# Designing a minibinder against a helix-turn-helix protein

The target is a helix-turn-helix domain-containing protein from Actinomycetes, possibly one domain of a longer chain. Its binding site is mostly helical, with charged side chains surrounding nonpolar ones, and is bordered by loops and a strand.

Target sequence: MSHARWKTLRERKLAEGYTEPDDVTETRREIRLSMALAKAVYDRRTELGLTQADLAERAGLTQAKISRIEGSDTVPTLPLLAKLADALDATLNIALDADDTRVNFTSHHTDAA

The starting binder has 71 residues and meets the site mainly through its first and fourth helices.

Starting sequence: SNEEFLELVDYMFDALEDLIREFPDASDDELIELFKEYVKDDPDMSRLYEKYGYDILDRRLRRIIRRLKNR

Predicted complex (target, then binder):
Amino acid sequence: MSHARWKTLRERKLAEGYTEPDDVTETRREIRLSMALAKAVYDRRTELGLTQADLAERAGLTQAKISRIEGSDTVPTLPLLAKLADALDATLNIALDADDTRVNFTSHHTDAA
Amino acid sequence: SNEEFLELVDYMFDALEDLIREFPDASDDELIELFKEYVKDDPDMSRLYEKYGYDILDRRLRRIIRRLKNR
Repeated sequence: MSHARWKTLRERKLAEGYTEPDDVTETRREIRLSMALAKAVYDRRTELGLTQADLAERAGLTQAKISRIEGSDTVPTLPLLAKLADALDATLNIALDADDTRVNFTSHHTDAA
Repeated sequence: SNEEFLELVDYMFDALEDLIREFPDASDDELIELFKEYVKDDPDMSRLYEKYGYDILDRRLRRIIRRLKNR
């Protein structure tokens, strides 16, 4: 099946009144979040030139845990996210709503203008 | 872009949801291979996959499969 086929089929179903079951909707939201977090951690870590082992050492975590986060295997807890933000020298920004998931790290060094 | 990344995630989710429904007895590995064949037919998704998929693709697909099978 192609991307165009699935996209068109789903759009037609929704237009015809199909409502995604709540458990599927919740699953989709979790997947979006875990993958957005994984990408944000990977992007910031590589921006800093750190290996997974380097990040793990800075965060007080194991390399295996970093690998699982970047592989989208888990959704980190808030305490774990705080450790990651500190180790990545950044503020973690998370914006969630029904149609959008945004996760990014921004540099800590900001003086108020 | 964030929009491109979420489009890829939704594509993976929707494709795997359909494959699981169509092939309820397929193993996780079989579903991954089926998905990889399907994405080849879509040049736009193939491009996004190369851009964002890197060497953890199988882990991402397996994560979605496990979540959908265990919901």

All structures and outcomes described here are model predictions, not experimental measurements.

## The ends of helix 1 and the face of helix 4

The N2R/F5I mutant is predicted to bind more weakly than the starting design. Arg2 replaces a hydrogen bond to target Asp100 with a salt bridge, but sits near the like-charged target Arg102. Ile5 keeps phenylalanine's contacts with target Met35, Ala36 and Lys39. The binder also shifts, perhaps through repulsion or altered packing.

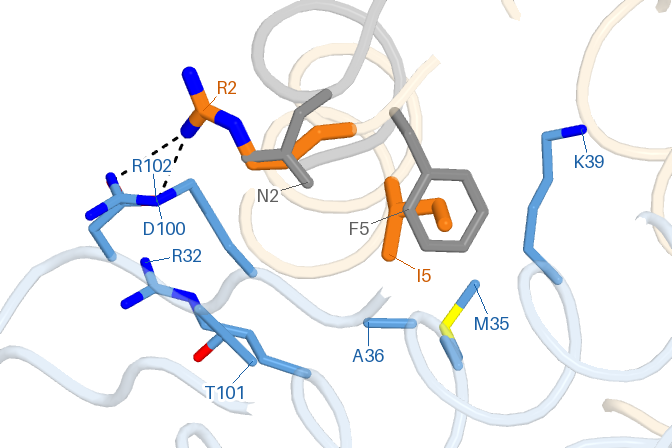
F5I and N2R near target Met35, Asp100 and Arg102, with old side chains gray, new ones orange and target residues blue. Dashes in these pictures mark polar contacts in a single prediction; the text follows the consensus of the predictions, so the two can differ.

In the model, Y54H with R60Q leaves affinity lower. In helix 4, His54 loses tyrosine's packing on target Tyr42. Gln60 stays against target Met35 and adds hydrogen bonds to the backbone of target Gly71 and Ser72, which apparently fail to compensate.

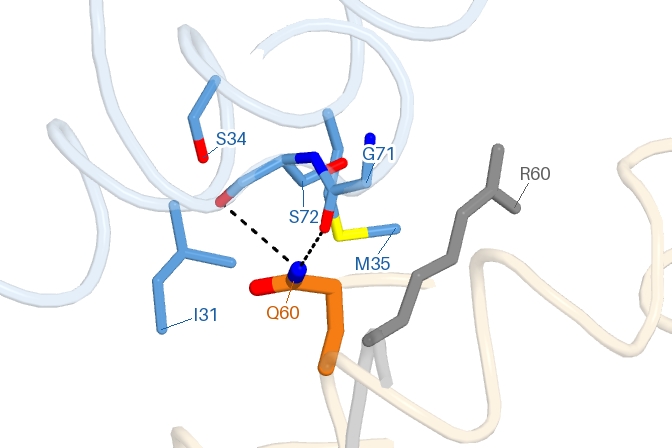
R60Q near target Met35, Gly71 and Ser72.

After F5E and R67Y, the binder is expected to match the starting affinity. Glu5 retains only the contact with target Lys39. Tyr67, in helix 4, exchanges a salt bridge to target Glu30 for packing on target Val24 and Thr27. The changes may offset each other, or each may matter little.

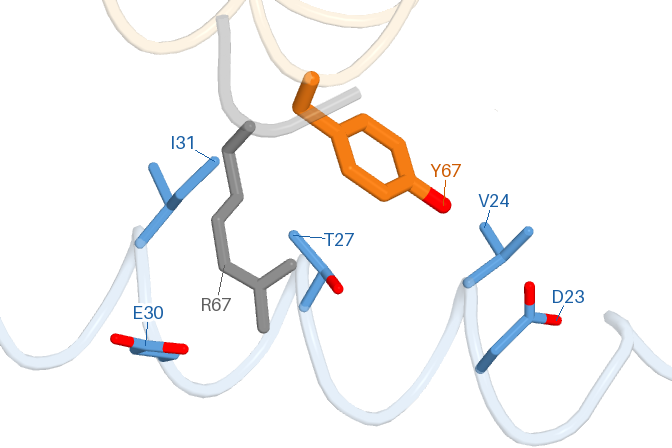
R67Y near target Val24, Thr27 and Glu30.

The F5H/A15P mutant should, by prediction, bind on par with the starting design. His5 preserves the ring's packing and adds hydrogen bonds to the backbone of target Met35 and Ala36. Pro15 touches target Trp6 as alanine did, although proline usually strains a helix.

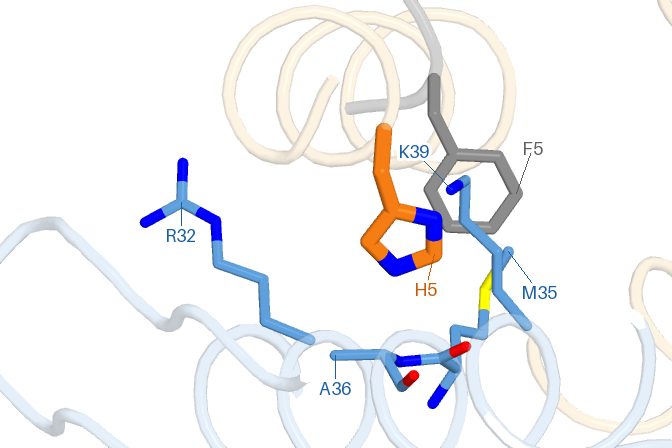
F5H near target Met35, Ala36 and Lys39.

D41N with R63A leaves computed affinity higher. Loop position 41 only grazes the target's N-terminus with either side chain. In helix 4, Ala63 keeps contact with target Ser72 but gives up arginine's salt bridge to target Glu30 and its hydrogen bonds to the backbone of target Ser72 and Asp73. Binder Arg67 takes over those backbone bonds, suggesting that the neighbouring arginines were competing, though neither edit is tested alone. Both carry forward in the best design so far.

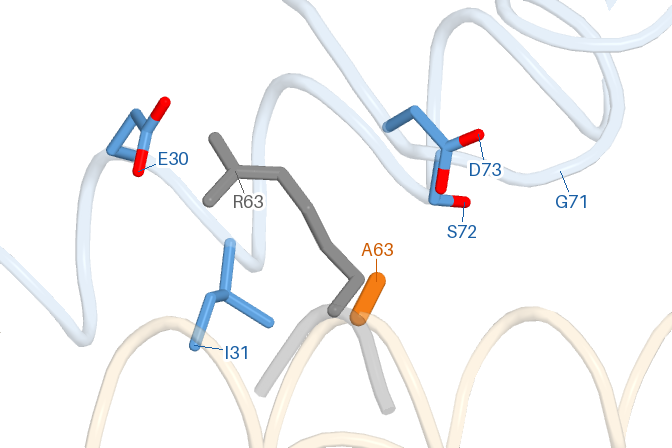
R63A near target Glu30, Ser72 and Asp73.

## Around the target's N-terminus, strand and loop

After L6Y and D42S, the binder shows a predicted loss in affinity relative to the best design so far. Tyr6, in helix 1, leaves target Arg32 and Asp100 for Ala36, Thr101 and Arg102, while binder Asn2 loses its hold on that region. In the binder's loop, Ser42 still touches target His3 but lacks aspartate's hydrogen bonds to it. Either change could be responsible.

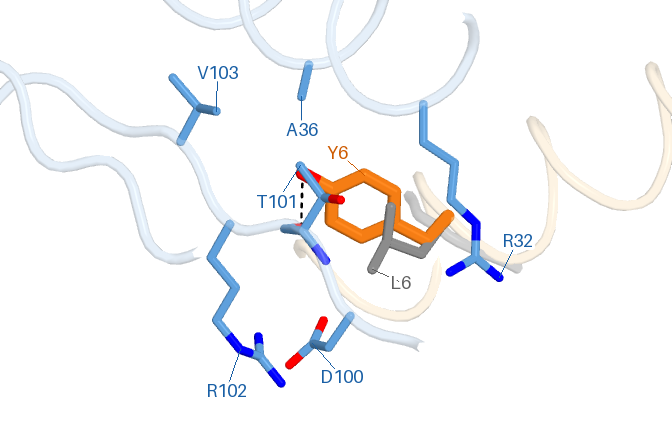
L6Y near target Arg32, Thr101 and Arg102.

The E7S/Y11F mutant is expected to bind about as well as the best design so far. In helix 1, Glu7 has no steady contact to lose, and Ser7 only brushes target Lys7. Phe11 packs on target Trp6 as tyrosine did, so the hydroxyl seems dispensable here.

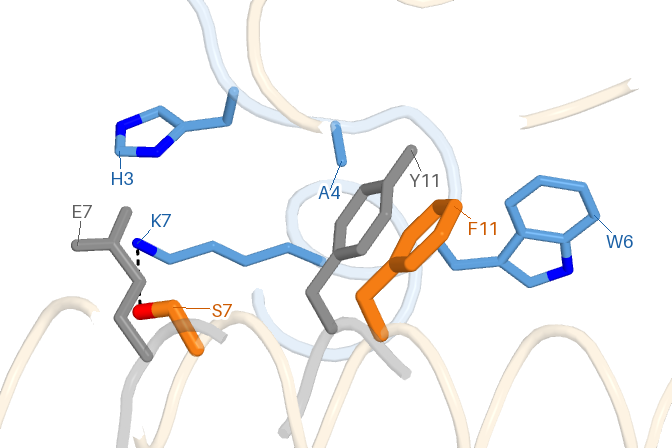
E7S and Y11F near target Trp6 and Lys7.

It would seem that Y38Q with R59N leaves predicted affinity where it was. Gln38, in helix 2, keeps contact with target Trp6 but not Met1. Asn59, in helix 4, loses a hydrogen bond to target Ser67 and a salt bridge to target Asp73. Such polar contacts may add little because water competes for them.

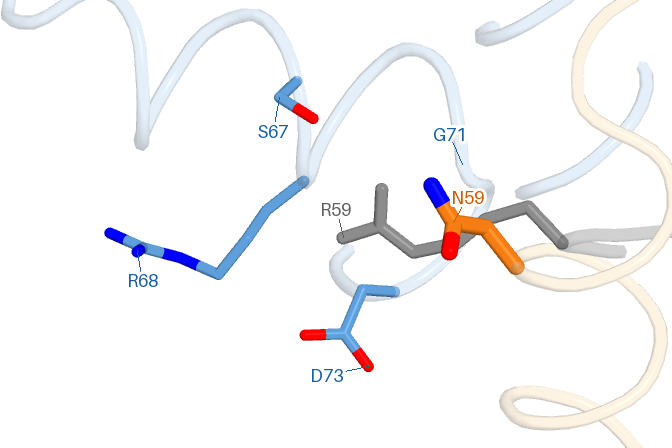
R59N near target Ser67, Gly71 and Asp73.

After V9K and E22Q, both in helix 1, modelled affinity falls. Position 22 makes no steady contact either way. Lys9 keeps valine's contacts with target Arg32 and Met35 and reaches target Asp100 and Thr101, while binder Asn2 loses its bonds to that pair. Partly burying a positive charge beside target Arg32 may cost more than the new salt bridge returns.

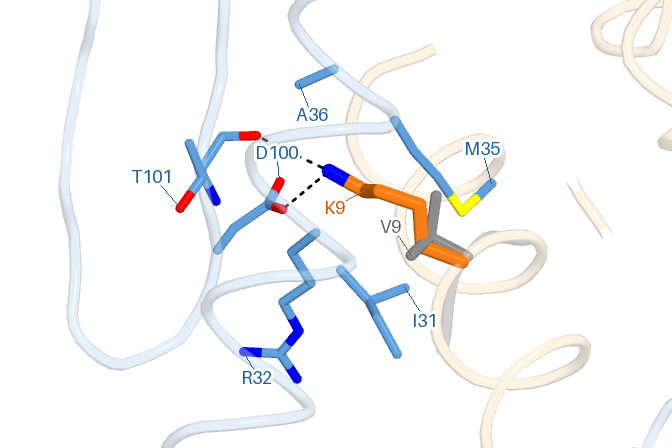
V9K near target Arg32, Met35, Asp100 and Thr101.

The N2L/F5Q mutant is predicted to bind far more weakly than the best design so far. Leu2 abandons hydrogen bonds to target Asp100 and Thr101 for packing on target Ala36 and Lys39. Gln5 touches only that lysine, and binder Met12 also leaves target Met35. Because Glu5 shed the same contacts without a net penalty, the missing ring is probably not the whole explanation.

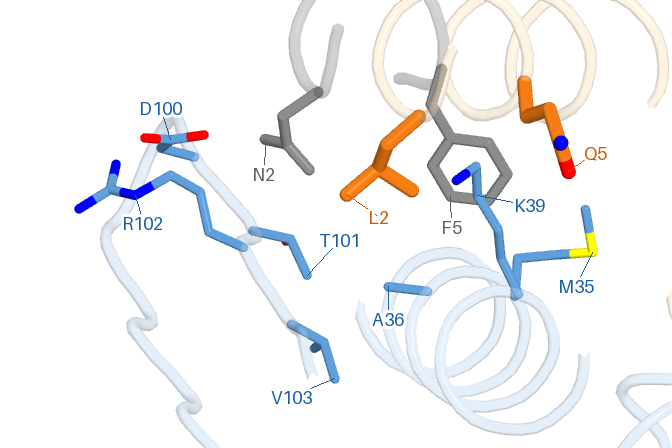
N2L and F5Q near target Met35, Lys39 and Asp100.

E17G with R59A leaves expected affinity about the same. Glu17, in helix 1, only skims target Val24, so glycine removes little contact. Ala59 drops the bonds to target Ser67 and Asp73, again suggesting that they are optional.

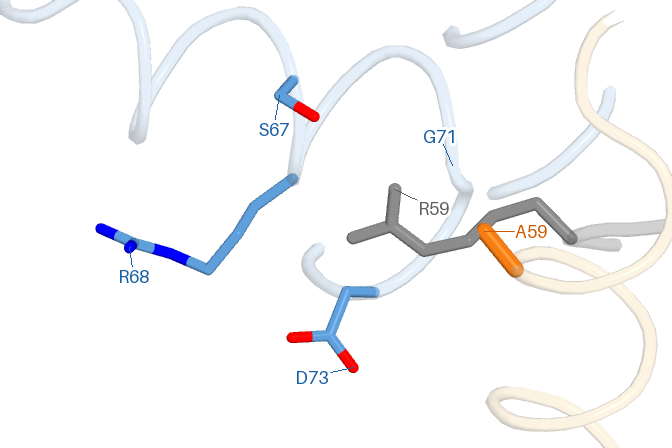
R59A near target Ser67, Gly71 and Asp73.

## The middle of helix 1 and the flanks of the site

After F13R and R71K, the binder shows a large predicted loss in affinity. Phe13 lies on a patch formed by target Val24, Thr27, Arg28 and Ile31. Arg13 covers only part of it and brings positive charge near target Arg28 and Arg32. At the binder's C-terminus, Lys71 loses the salt bridge to target Asp23. Poorer packing and repulsion are both plausible causes.

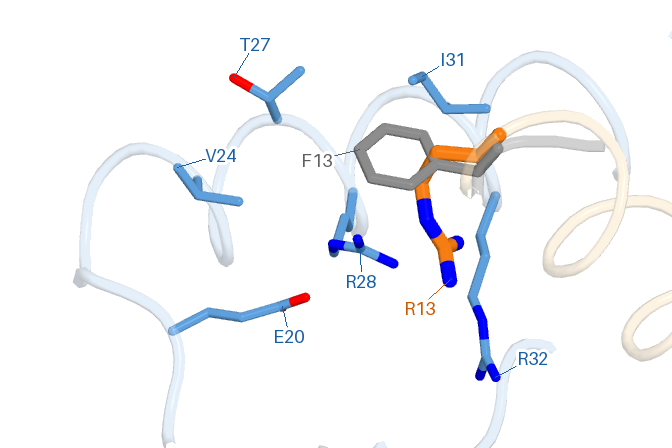
F13R near target Val24, Arg28, Ile31 and Arg32.

The A15I/E17I mutant is predicted to bind far more strongly than the best design so far. Ile17 packs on target Val24, which glutamate hardly reached, extending the nonpolar surface one helical turn from binder Phe13. Ile15 loses alanine's contact with target Trp6 and may act within the binder instead. Binder Glu7 and Leu8 now engage target His3, while binder Asn2 lets go of target Asp100 and Thr101, so those bonds appear inessential. The edits cannot be credited separately, and both carry forward.

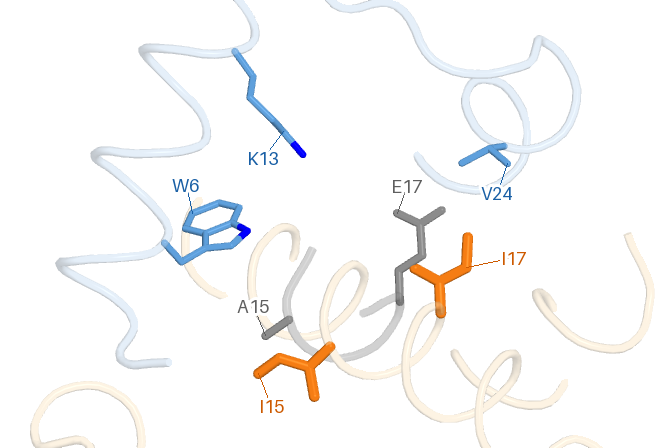
A15I and E17I near target Trp6 and Val24.

D10Y with L68Q leaves computed affinity below that of this new best design. Tyr10 packs on target Trp6, Arg28 and Arg32 but cannot form aspartate's salt bridges to the arginines. Gln68, in helix 4, gains hydrogen bonds to target Asp23 and Thr27, while binder Arg67 loses target Glu30. Charge pairing appears to be worth more here than the replacement contacts.

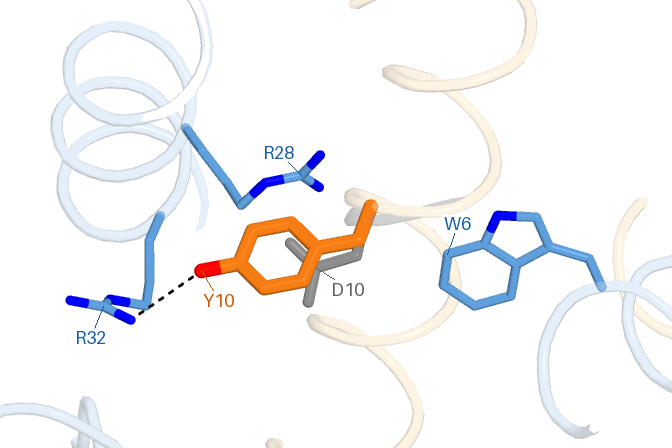
D10Y near target Trp6, Arg28 and Arg32.

After D42L and R67G, expected affinity drops steeply. Leu42 loses the hydrogen bond and packing with target His3. Gly67 gives up target Glu30, Ile31 and the backbone of Ser72 and Asp73, and the binder shifts. Tyr67 was tolerated while binder Arg63 could supply those contacts; now nothing appears to replace them, and glycine may also loosen the helix.

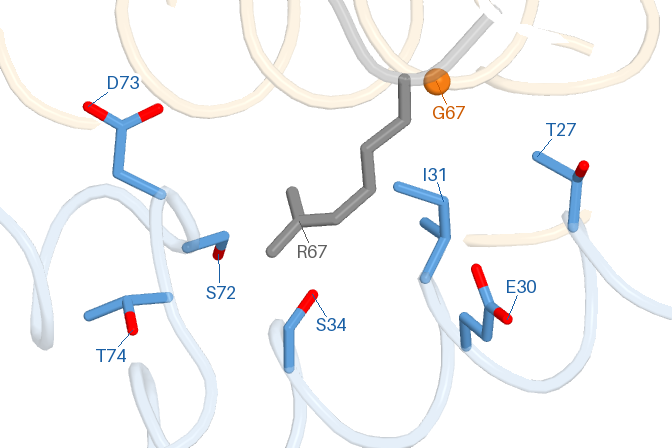
R67G near target Glu30, Ile31, Ser72 and Asp73.

The F13E/R71H mutant is predicted to bind far more weakly than the best design so far. Glu13 forms a salt bridge with target Arg28 but leaves target Val24 and Thr27. Binder Asp10 loses its bridge to that arginine, and binder Ile17 loses the valine. His71 touches target Thr27 instead of pairing with Asp23. Since either charge at position 13 fares badly, lost packing is a likelier common cause than repulsion, although both mutants also remove binder Arg71.

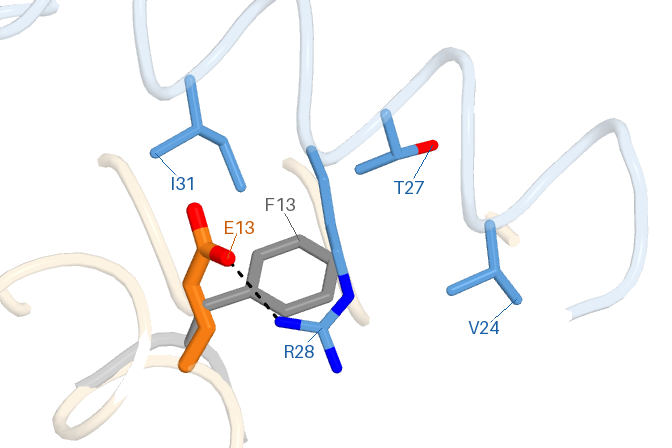
F13E near target Val24, Thr27, Arg28 and Ile31.

In the model, Y38A with R60W leaves affinity essentially unchanged. Ala38 loses tyrosine's contacts with target Met1. Trp60 preserves arginine's packing on target Met35 and Gly71 and a hydrogen bond to the backbone of target Glu70, and adds target Ala38. Reach may matter more than charge at this position.

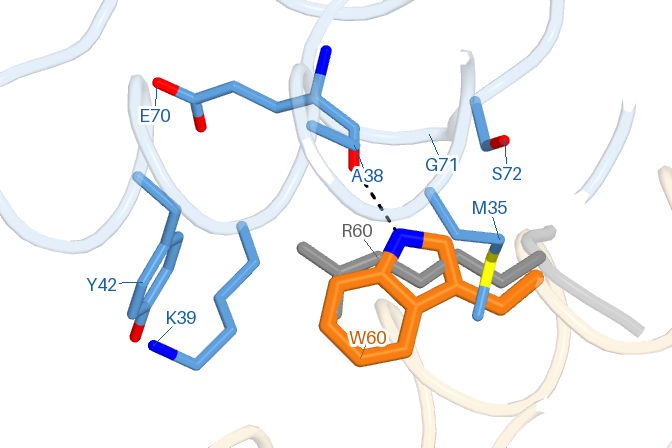
R60W near target Met35, Ala38, Glu70 and Gly71.

## What the target wants from a binder

The best design overall carries A15I, E17I, D41N and R63A, and is predicted to bind far more strongly than the start, with a confidently modelled interface.

Final sequence: SNEEFLELVDYMFDILIDLIREFPDASDDELIELFKEYVKNDPDMSRLYEKYGYDILDRRLRAIIRRLKNR

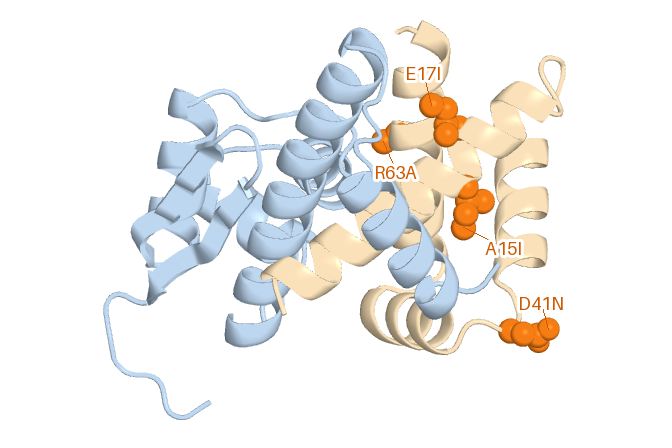
The final complex, with the target pale blue, the binder pale orange and side chains that differ from the start as orange spheres.

Because edits come in pairs, preferences at single positions remain inferences. The predictions favor a nonpolar centre on helix 1: Phe13 over target Val24 and Ile31, Ile17 beside it together with Ile15, and Val9 against target Met35. Around this centre they favor Asp10 facing target Arg28 and Arg32, Asp42 at target His3, and Arg71 at target Asp23. On helix 4 they favor a small residue at 63, leaving Arg67 to reach target Glu30 and the nearby loop.

Binder positions 38 and 59 appear permissive, position 11 accepts either tyrosine or phenylalanine, and position 60 accepts tryptophan. The predictions argue against charge at 13, lysine at 9, glycine at 67 and replacing the aspartates at 10 and 42. New hydrogen bonds or salt bridges offer little when they displace existing packing or charge pairs.